User: The target is a DUF4384 domain-containing protein from Sphaerotilaceae, possibly just one domain of it.

Target sequence: MDAQPEAAPRDLPSQFRSLVARHSDGFDVAAVAERTRLRIDRDDLRFTVTASREGYVYVLLHGPDGSLMQLYPNDRARNNHIGAGETLRLPGANWPLKASDPPGMEHFFVLVAAEPRNFSNWSTEKDPTYGFLTLPSQGPAGSSPGWLLGQADCGHANCKAEYGAAIFSVEAVK

Starting minibinder: QKLTDSEFFQKLMKMAQEYIEKLLEANGGDLTKEDFEEVVKLQDEFQKEFKEFRKKNEARKRN

All structures and effects on binding here come from computational prediction, not from measurement.

What does Val40Thr do to the binder?

Model: Val40, in the binder's second helix, rests against the target's Arg89. The mutation is predicted to be tolerated, and the starting design remains the reference, the best so far against which each mutant is compared. Threonine keeps the contact and adds a hydrogen bond to Arg89. Its shape resembles valine's, and the new bond may only repay the cost of taking water away from a hydroxyl.

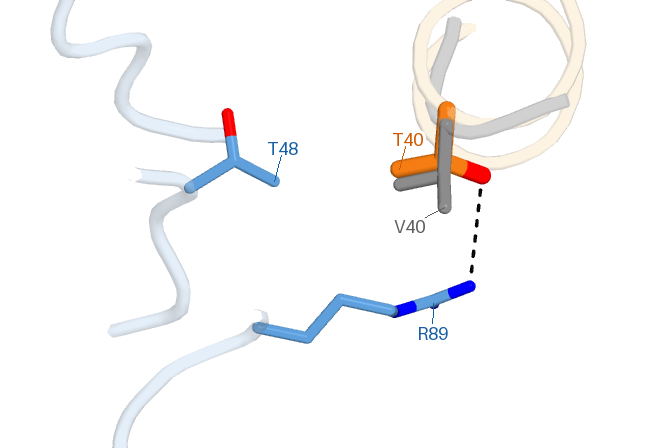
Val40Thr near the target's Thr48 and Arg89, with the old side chain gray, the new one orange and target residues blue. Only one of the repeated predictions is pictured each time, with dashes for its possible hydrogen bonds; the description keeps to bonds found in a majority of the models.

User: What about Arg54Thr?

Model: Arg54, late in the second helix, only grazes the target's Ala84. Threonine here is predicted to destabilize the complex. The mutant has no reliable docked arrangement, and so slight an original contact explains little. Threonine branches at its beta carbon, next to the backbone, which may suit the helix poorly.

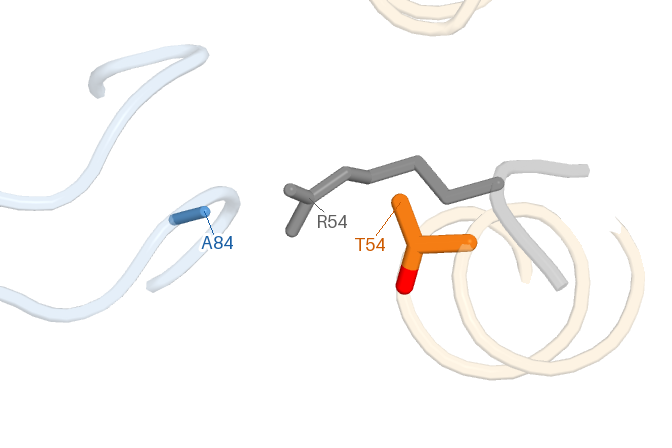
Arg54Thr beside the target's Ala84.

User: And Arg54Ile?

Model: This replaces the same arginine at the edge of the target's Ala84 with a hydrophobic residue. It is predicted to be damaging, again leaving the binder's placement uncertain. Isoleucine and threonine differ in polarity but share beta branching, so shape or limited reach is a plausible common cause.

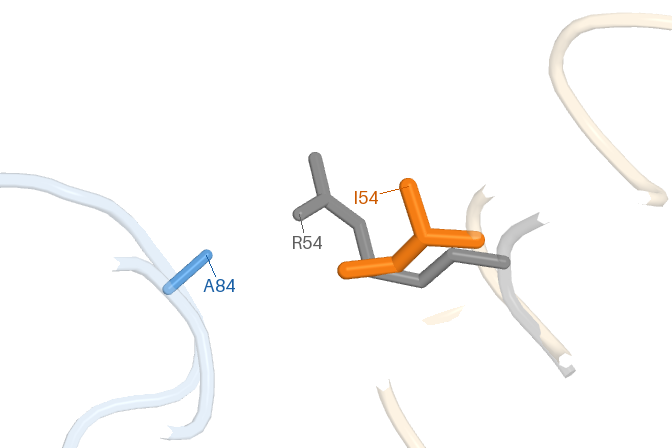
Arg54Ile with the target's Ala84.

User: How does Asp30Asn fare?

Model: Asp30, in the loop between the binder's helices, lies against the target's Arg35, forms a salt bridge with it and hydrogen bonds to the backbone of Thr36. The model predicts a destabilized complex, with no dependable pose. Asparagine is about the same size but neutral, which suggests that the negative charge matters beside this arginine-bearing target loop.

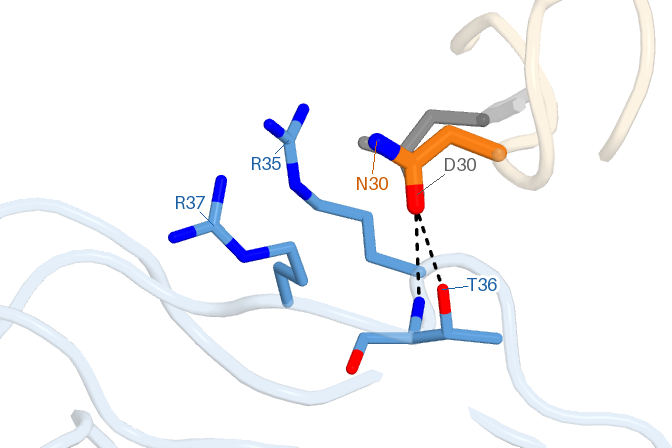
Asp30Asn near the target's Arg35, Thr36 and Arg37.

User: What happens with Val40Pro?

Model: The valine that leans on the target's Arg89 becomes proline, and this is predicted to be severely damaging. No trustworthy binding geometry emerges. Proline lacks the backbone amide hydrogen needed within a helix, so it probably distorts the segment carrying several of the binder's contact residues.

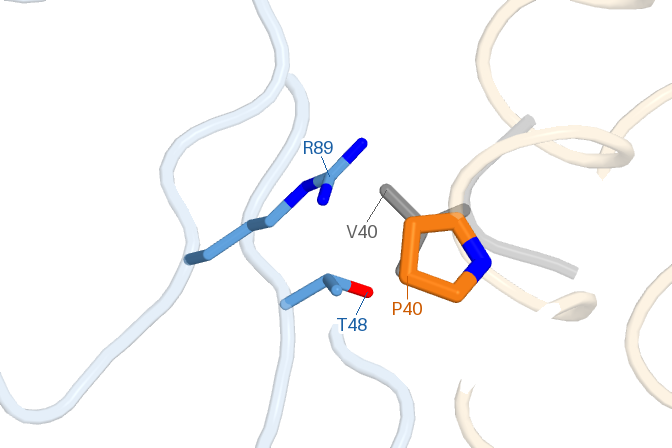
Val40Pro with the target's Thr48 and Arg89.

User: What does Gln47Glu do?

Model: Gln47, in the second helix, lies across the target's Gly85 and Glu86. The mutation is predicted to stabilize the complex greatly, and this mutant becomes the reference. Glutamate retains both contacts and gains a hydrogen bond to the backbone of Thr87. A carboxylate is a strong acceptor for a backbone amide, which may help secure the helix along this strand despite the acidic Glu86 nearby.

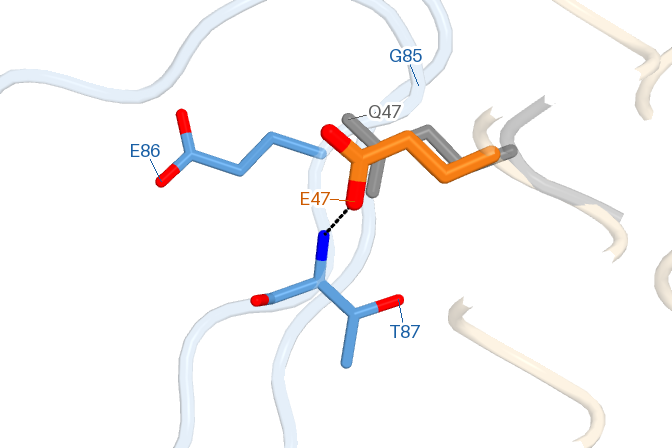
Gln47Glu alongside the target's Gly85, Glu86 and Thr87.

User: With Glu47 in place, what about Arg54Met?

Model: In this reference, Arg54 sits against the target's Ala84. Methionine is predicted to be tolerated, without earning a place in the design. It maintains that contact, while the binder's Asp30 picks up hydrogen bonds to Thr36 elsewhere. Like arginine, methionine is long, flexible and comfortable in a helix, so those traits may matter more than charge. Threonine and isoleucine were placed in an earlier reference, however, making the comparison imperfect.

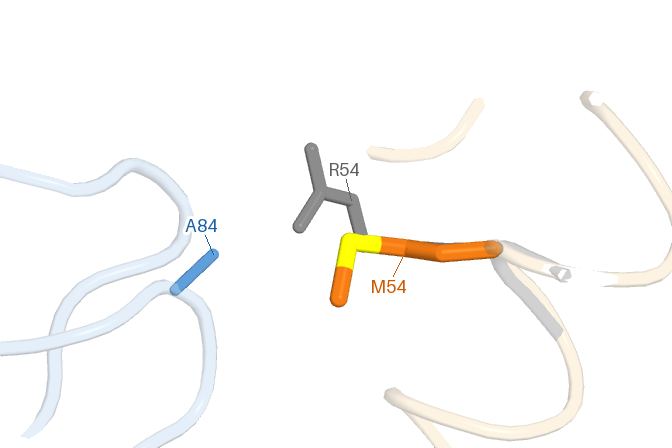
Arg54Met next to the target's Ala84.

User: And Gln43Leu?

Model: Gln43, midway along the second helix, hydrogen bonds to the target's Thr48 and presses on both Thr48 and Thr87. Leucine is predicted to be advantageous, so the reference now carries Gln43Leu + Gln47Glu. The hydrogen bond disappears, but both threonines stay in contact. Their methyl groups offer a partly nonpolar surface, which leucine probably covers at less cost than a polar amide that must shed water.

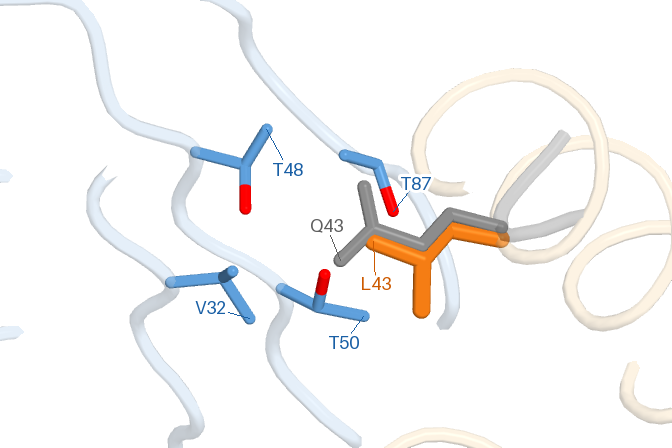
Gln43Leu among the target's Val32, Thr48, Thr50 and Thr87.

User: How about Phe9Leu?

Model: Phe9, in the first helix, touches the target's Asp28, Thr50, Ala51 and Ser52. A strong destabilization is predicted. Leucine keeps Ser52 but otherwise shifts to Ala84 and Gly85. The binder's Ser6 loses Gly26 and Asp28, its Phe50 loses Ser52, and its Met13 gains contacts with Asp28 and Val29. The broad aromatic ring seems to seat the first helix in a way that leucine cannot.

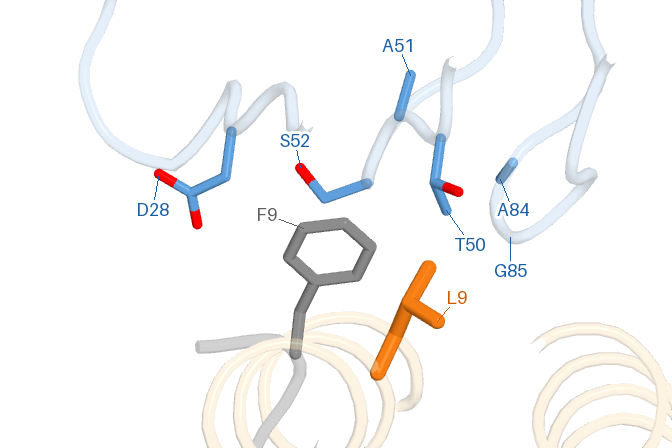
Phe9Leu with the target's Asp28, Thr50, Ala51, Ser52, Ala84 and Gly85.

User: What is the effect of Leu43Thr?

Model: Leu43 covers the target's Thr48 and Thr87. Substituting threonine is predicted to be highly damaging, and the model cannot place the binder with confidence. Threonine is shorter than either leucine or the original glutamine, so it likely fails to span this surface.

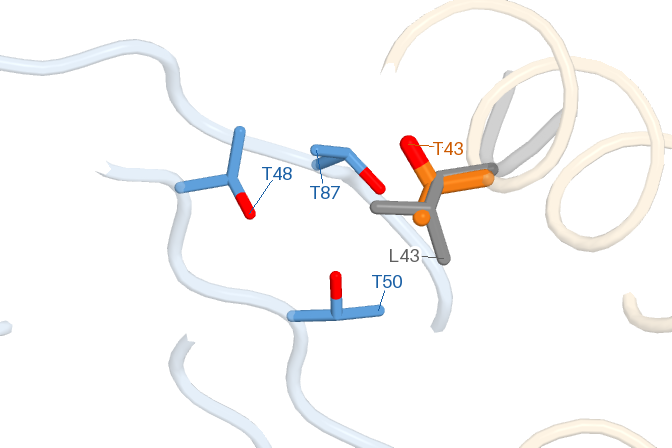
Leu43Thr facing the target's Thr48, Thr50 and Thr87.

User: And Asn63Gln?

Model: Asn63 is the binder's C-terminal residue and has no persistent contact with the target. The prediction is that the mutation is tolerated, leaving the reference unchanged. Glutamine finds no lasting partner either, as one might expect when a similar amide occupies a free end.

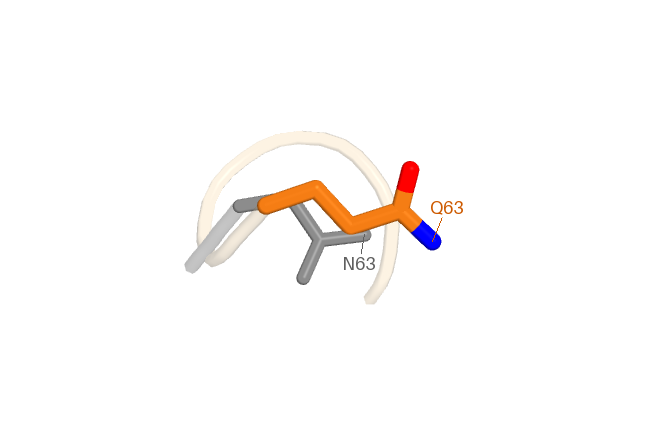
Asn63Gln, with no target residue close enough to be drawn.

User: What does Val40Ile do?

Model: It adds a carbon to the valine contacting the target's Arg89. The complex is predicted to be neither stabilized nor destabilized appreciably, so valine stays. Isoleucine reaches Thr48 as well as Arg89. Together with the threonine mutant, this suggests some latitude in size and polarity here, provided the helix remains intact.

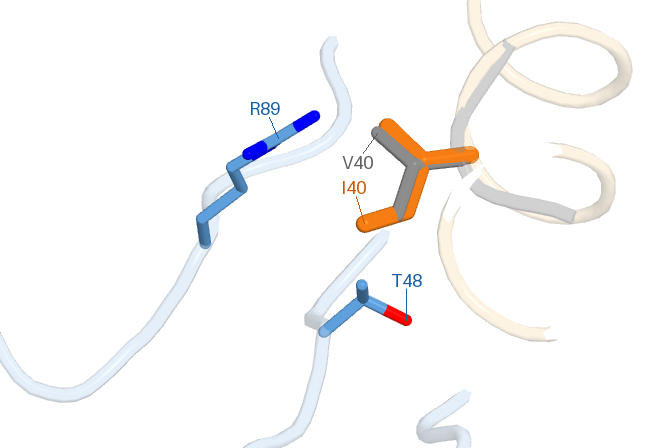
Val40Ile near the target's Thr48 and Arg89.

User: What about Asp44Glu?

Model: Asp44, in the second helix, just brushes the target's Thr87. Glutamate is predicted to be tolerated and is not carried forward. It skims both Thr87 and Arg89 without forming a salt bridge, so the position appears peripheral. Elsewhere, the binder's Phe36 loses Thr48, while Glu47 regains its hydrogen bond to the Thr87 backbone. That bond is absent from the current reference, so it is an uncertain explanation for glutamate's advantage at position 47.

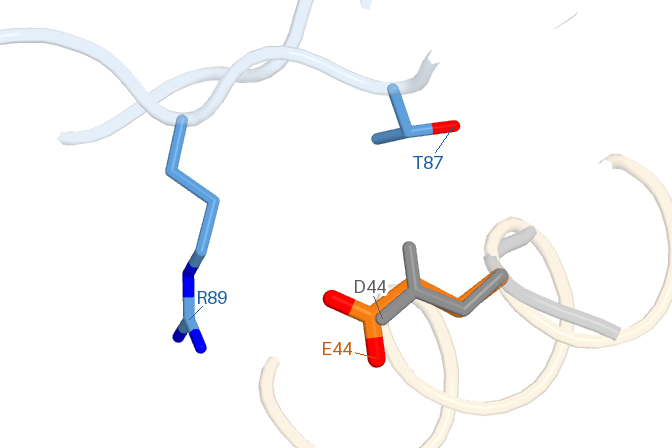
Asp44Glu beside the target's Thr87 and Arg89.

User: How does Ser6Thr compare?

Model: Ser6, early in the first helix, meets the target's Gly26 and hydrogen bonds to Asp28. Little change in stability is predicted, and serine is retained. Threonine holds on to Gly26 but drops the hydrogen bond. The binder's Met13 also loses Ala30, and its Leu43 loses Thr48. The contacts do not explain why these losses cost so little, though the serine's bond looks dispensable.

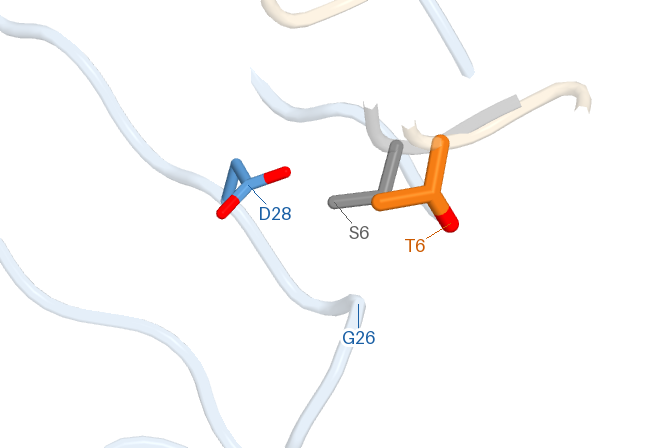
Ser6Thr with the target's Gly26 and Asp28.

User: And Phe50Val?

Model: The binder's Phe50, in the second helix, lies over the target's Ser52, Ala84 and Gly85. Valine is predicted to destabilize the complex severely, leaving no convincing pose. Such small target residues let a flat ring approach the backbone closely. Valine probably cannot reach or cover that patch, and it is also less favorable in a helix.

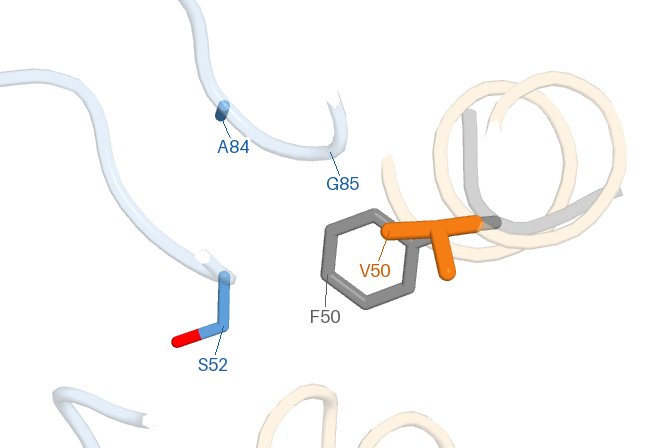
Phe50Val opposite the target's Ser52, Ala84 and Gly85.

User: What happens with Gln10Asn?

Model: Gln10, in the first helix, both rests on the target's Asp28 and hydrogen bonds to it. This mutation is predicted to be tolerated, with no change of reference. The shorter asparagine gives up the packing but preserves the hydrogen bond, suggesting that either amide can serve here.

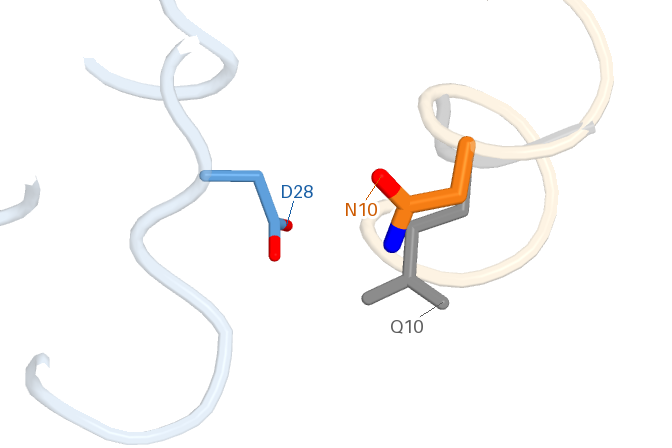
Gln10Asn next to the target's Asp28.

User: How about Leu43Asn?

Model: This puts an amide in place of the leucine spanning the target's Thr48 and Thr87. Heavy damage to the complex is predicted. Asparagine touches Thr87 but loses Thr48. Its outline is close to leucine's, yet it is polar, and it lacks the length with which glutamine bonds to Thr48. The position seems to need enough reach to engage both threonines, preferably with a nonpolar surface.

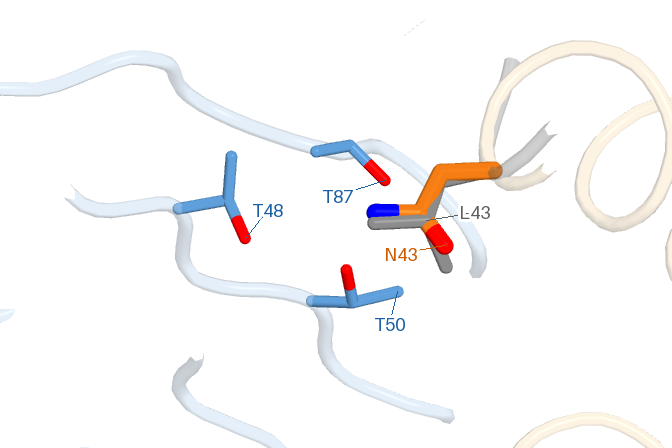
Leu43Asn near the target's Thr48, Thr50 and Thr87.

User: What does Gly29Ile do?

Model: Gly29, in the binder's connecting loop, makes only glancing contact with the target's Thr36. Isoleucine is predicted to be tolerated, and the reference keeps glycine. Contact with Thr36 remains marginal, so the added bulk probably points mostly into solvent.

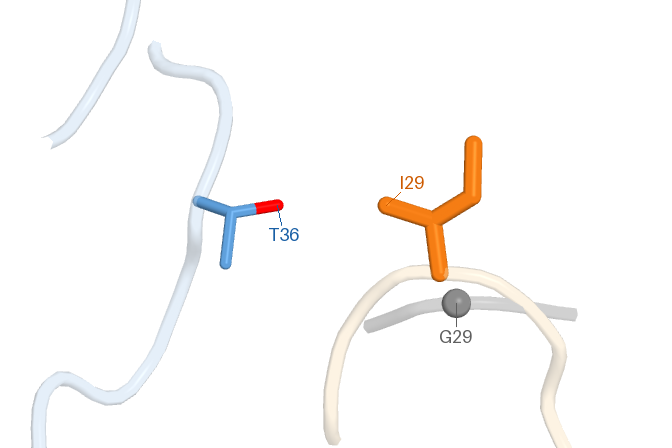
Gly29Ile beside the target's Thr36.

User: Which design comes out best overall?

Model: The Gln43Leu + Gln47Glu mutant, which is predicted to form a far more stable complex than the starting design and has a confidently modelled interface. Gln47Glu supplies the larger step.

Final sequence: QKLTDSEFFQKLMKMAQEYIEKLLEANGGDLTKEDFEEVVKLLDEFEKEFKEFRKKNEARKRN

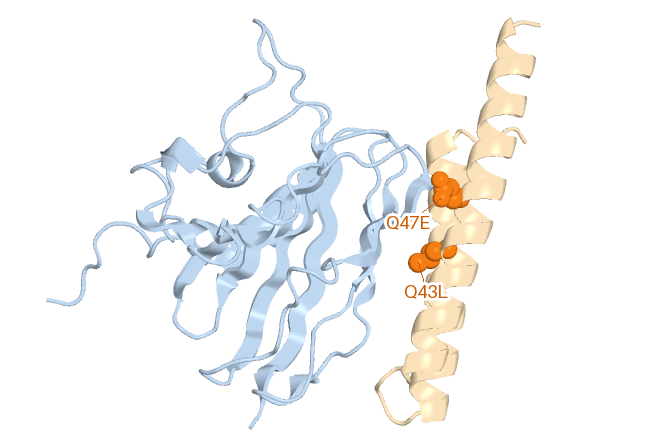
The whole final complex, with the target pale blue, the binder pale orange and the changed side chains, Leu43 and Glu47, as orange spheres.

User: So what does this target want from a binder?

Model: The predictions favor two helices laid against the target's strands and neighboring loops. They favor large aromatic rings at binder positions 9 and 50, with Phe9 over the target's Asp28 and Thr50 to Ser52, and Phe50 over Ser52, Ala84 and Gly85. Position 43 does best with leucine across Thr48 and Thr87, position 47 with glutamate along Gly85 and Glu86, and position 30 with aspartate beside Arg35 and Thr36, although its salt bridge is not seen in the final model.

Other modelled contacts are untested by mutation. The binder's Met13, Ile20, Leu31 and Phe36 add hydrophobic packing, and its Glu37 forms a salt bridge with the target's Arg89. The binder's Lys33 sits near the like-charged target Arg46, a possible liability.

Positions 6, 10, 29, 44 and 63 accept the substitutions tried without predicted gain, as does position 40 with threonine or isoleucine and position 54 with methionine. The predictions argue against shrinking Phe9 or Phe50, placing short polar residues at 43, neutralizing Asp30, using beta-branched residues at 54, and interrupting the second helix with proline.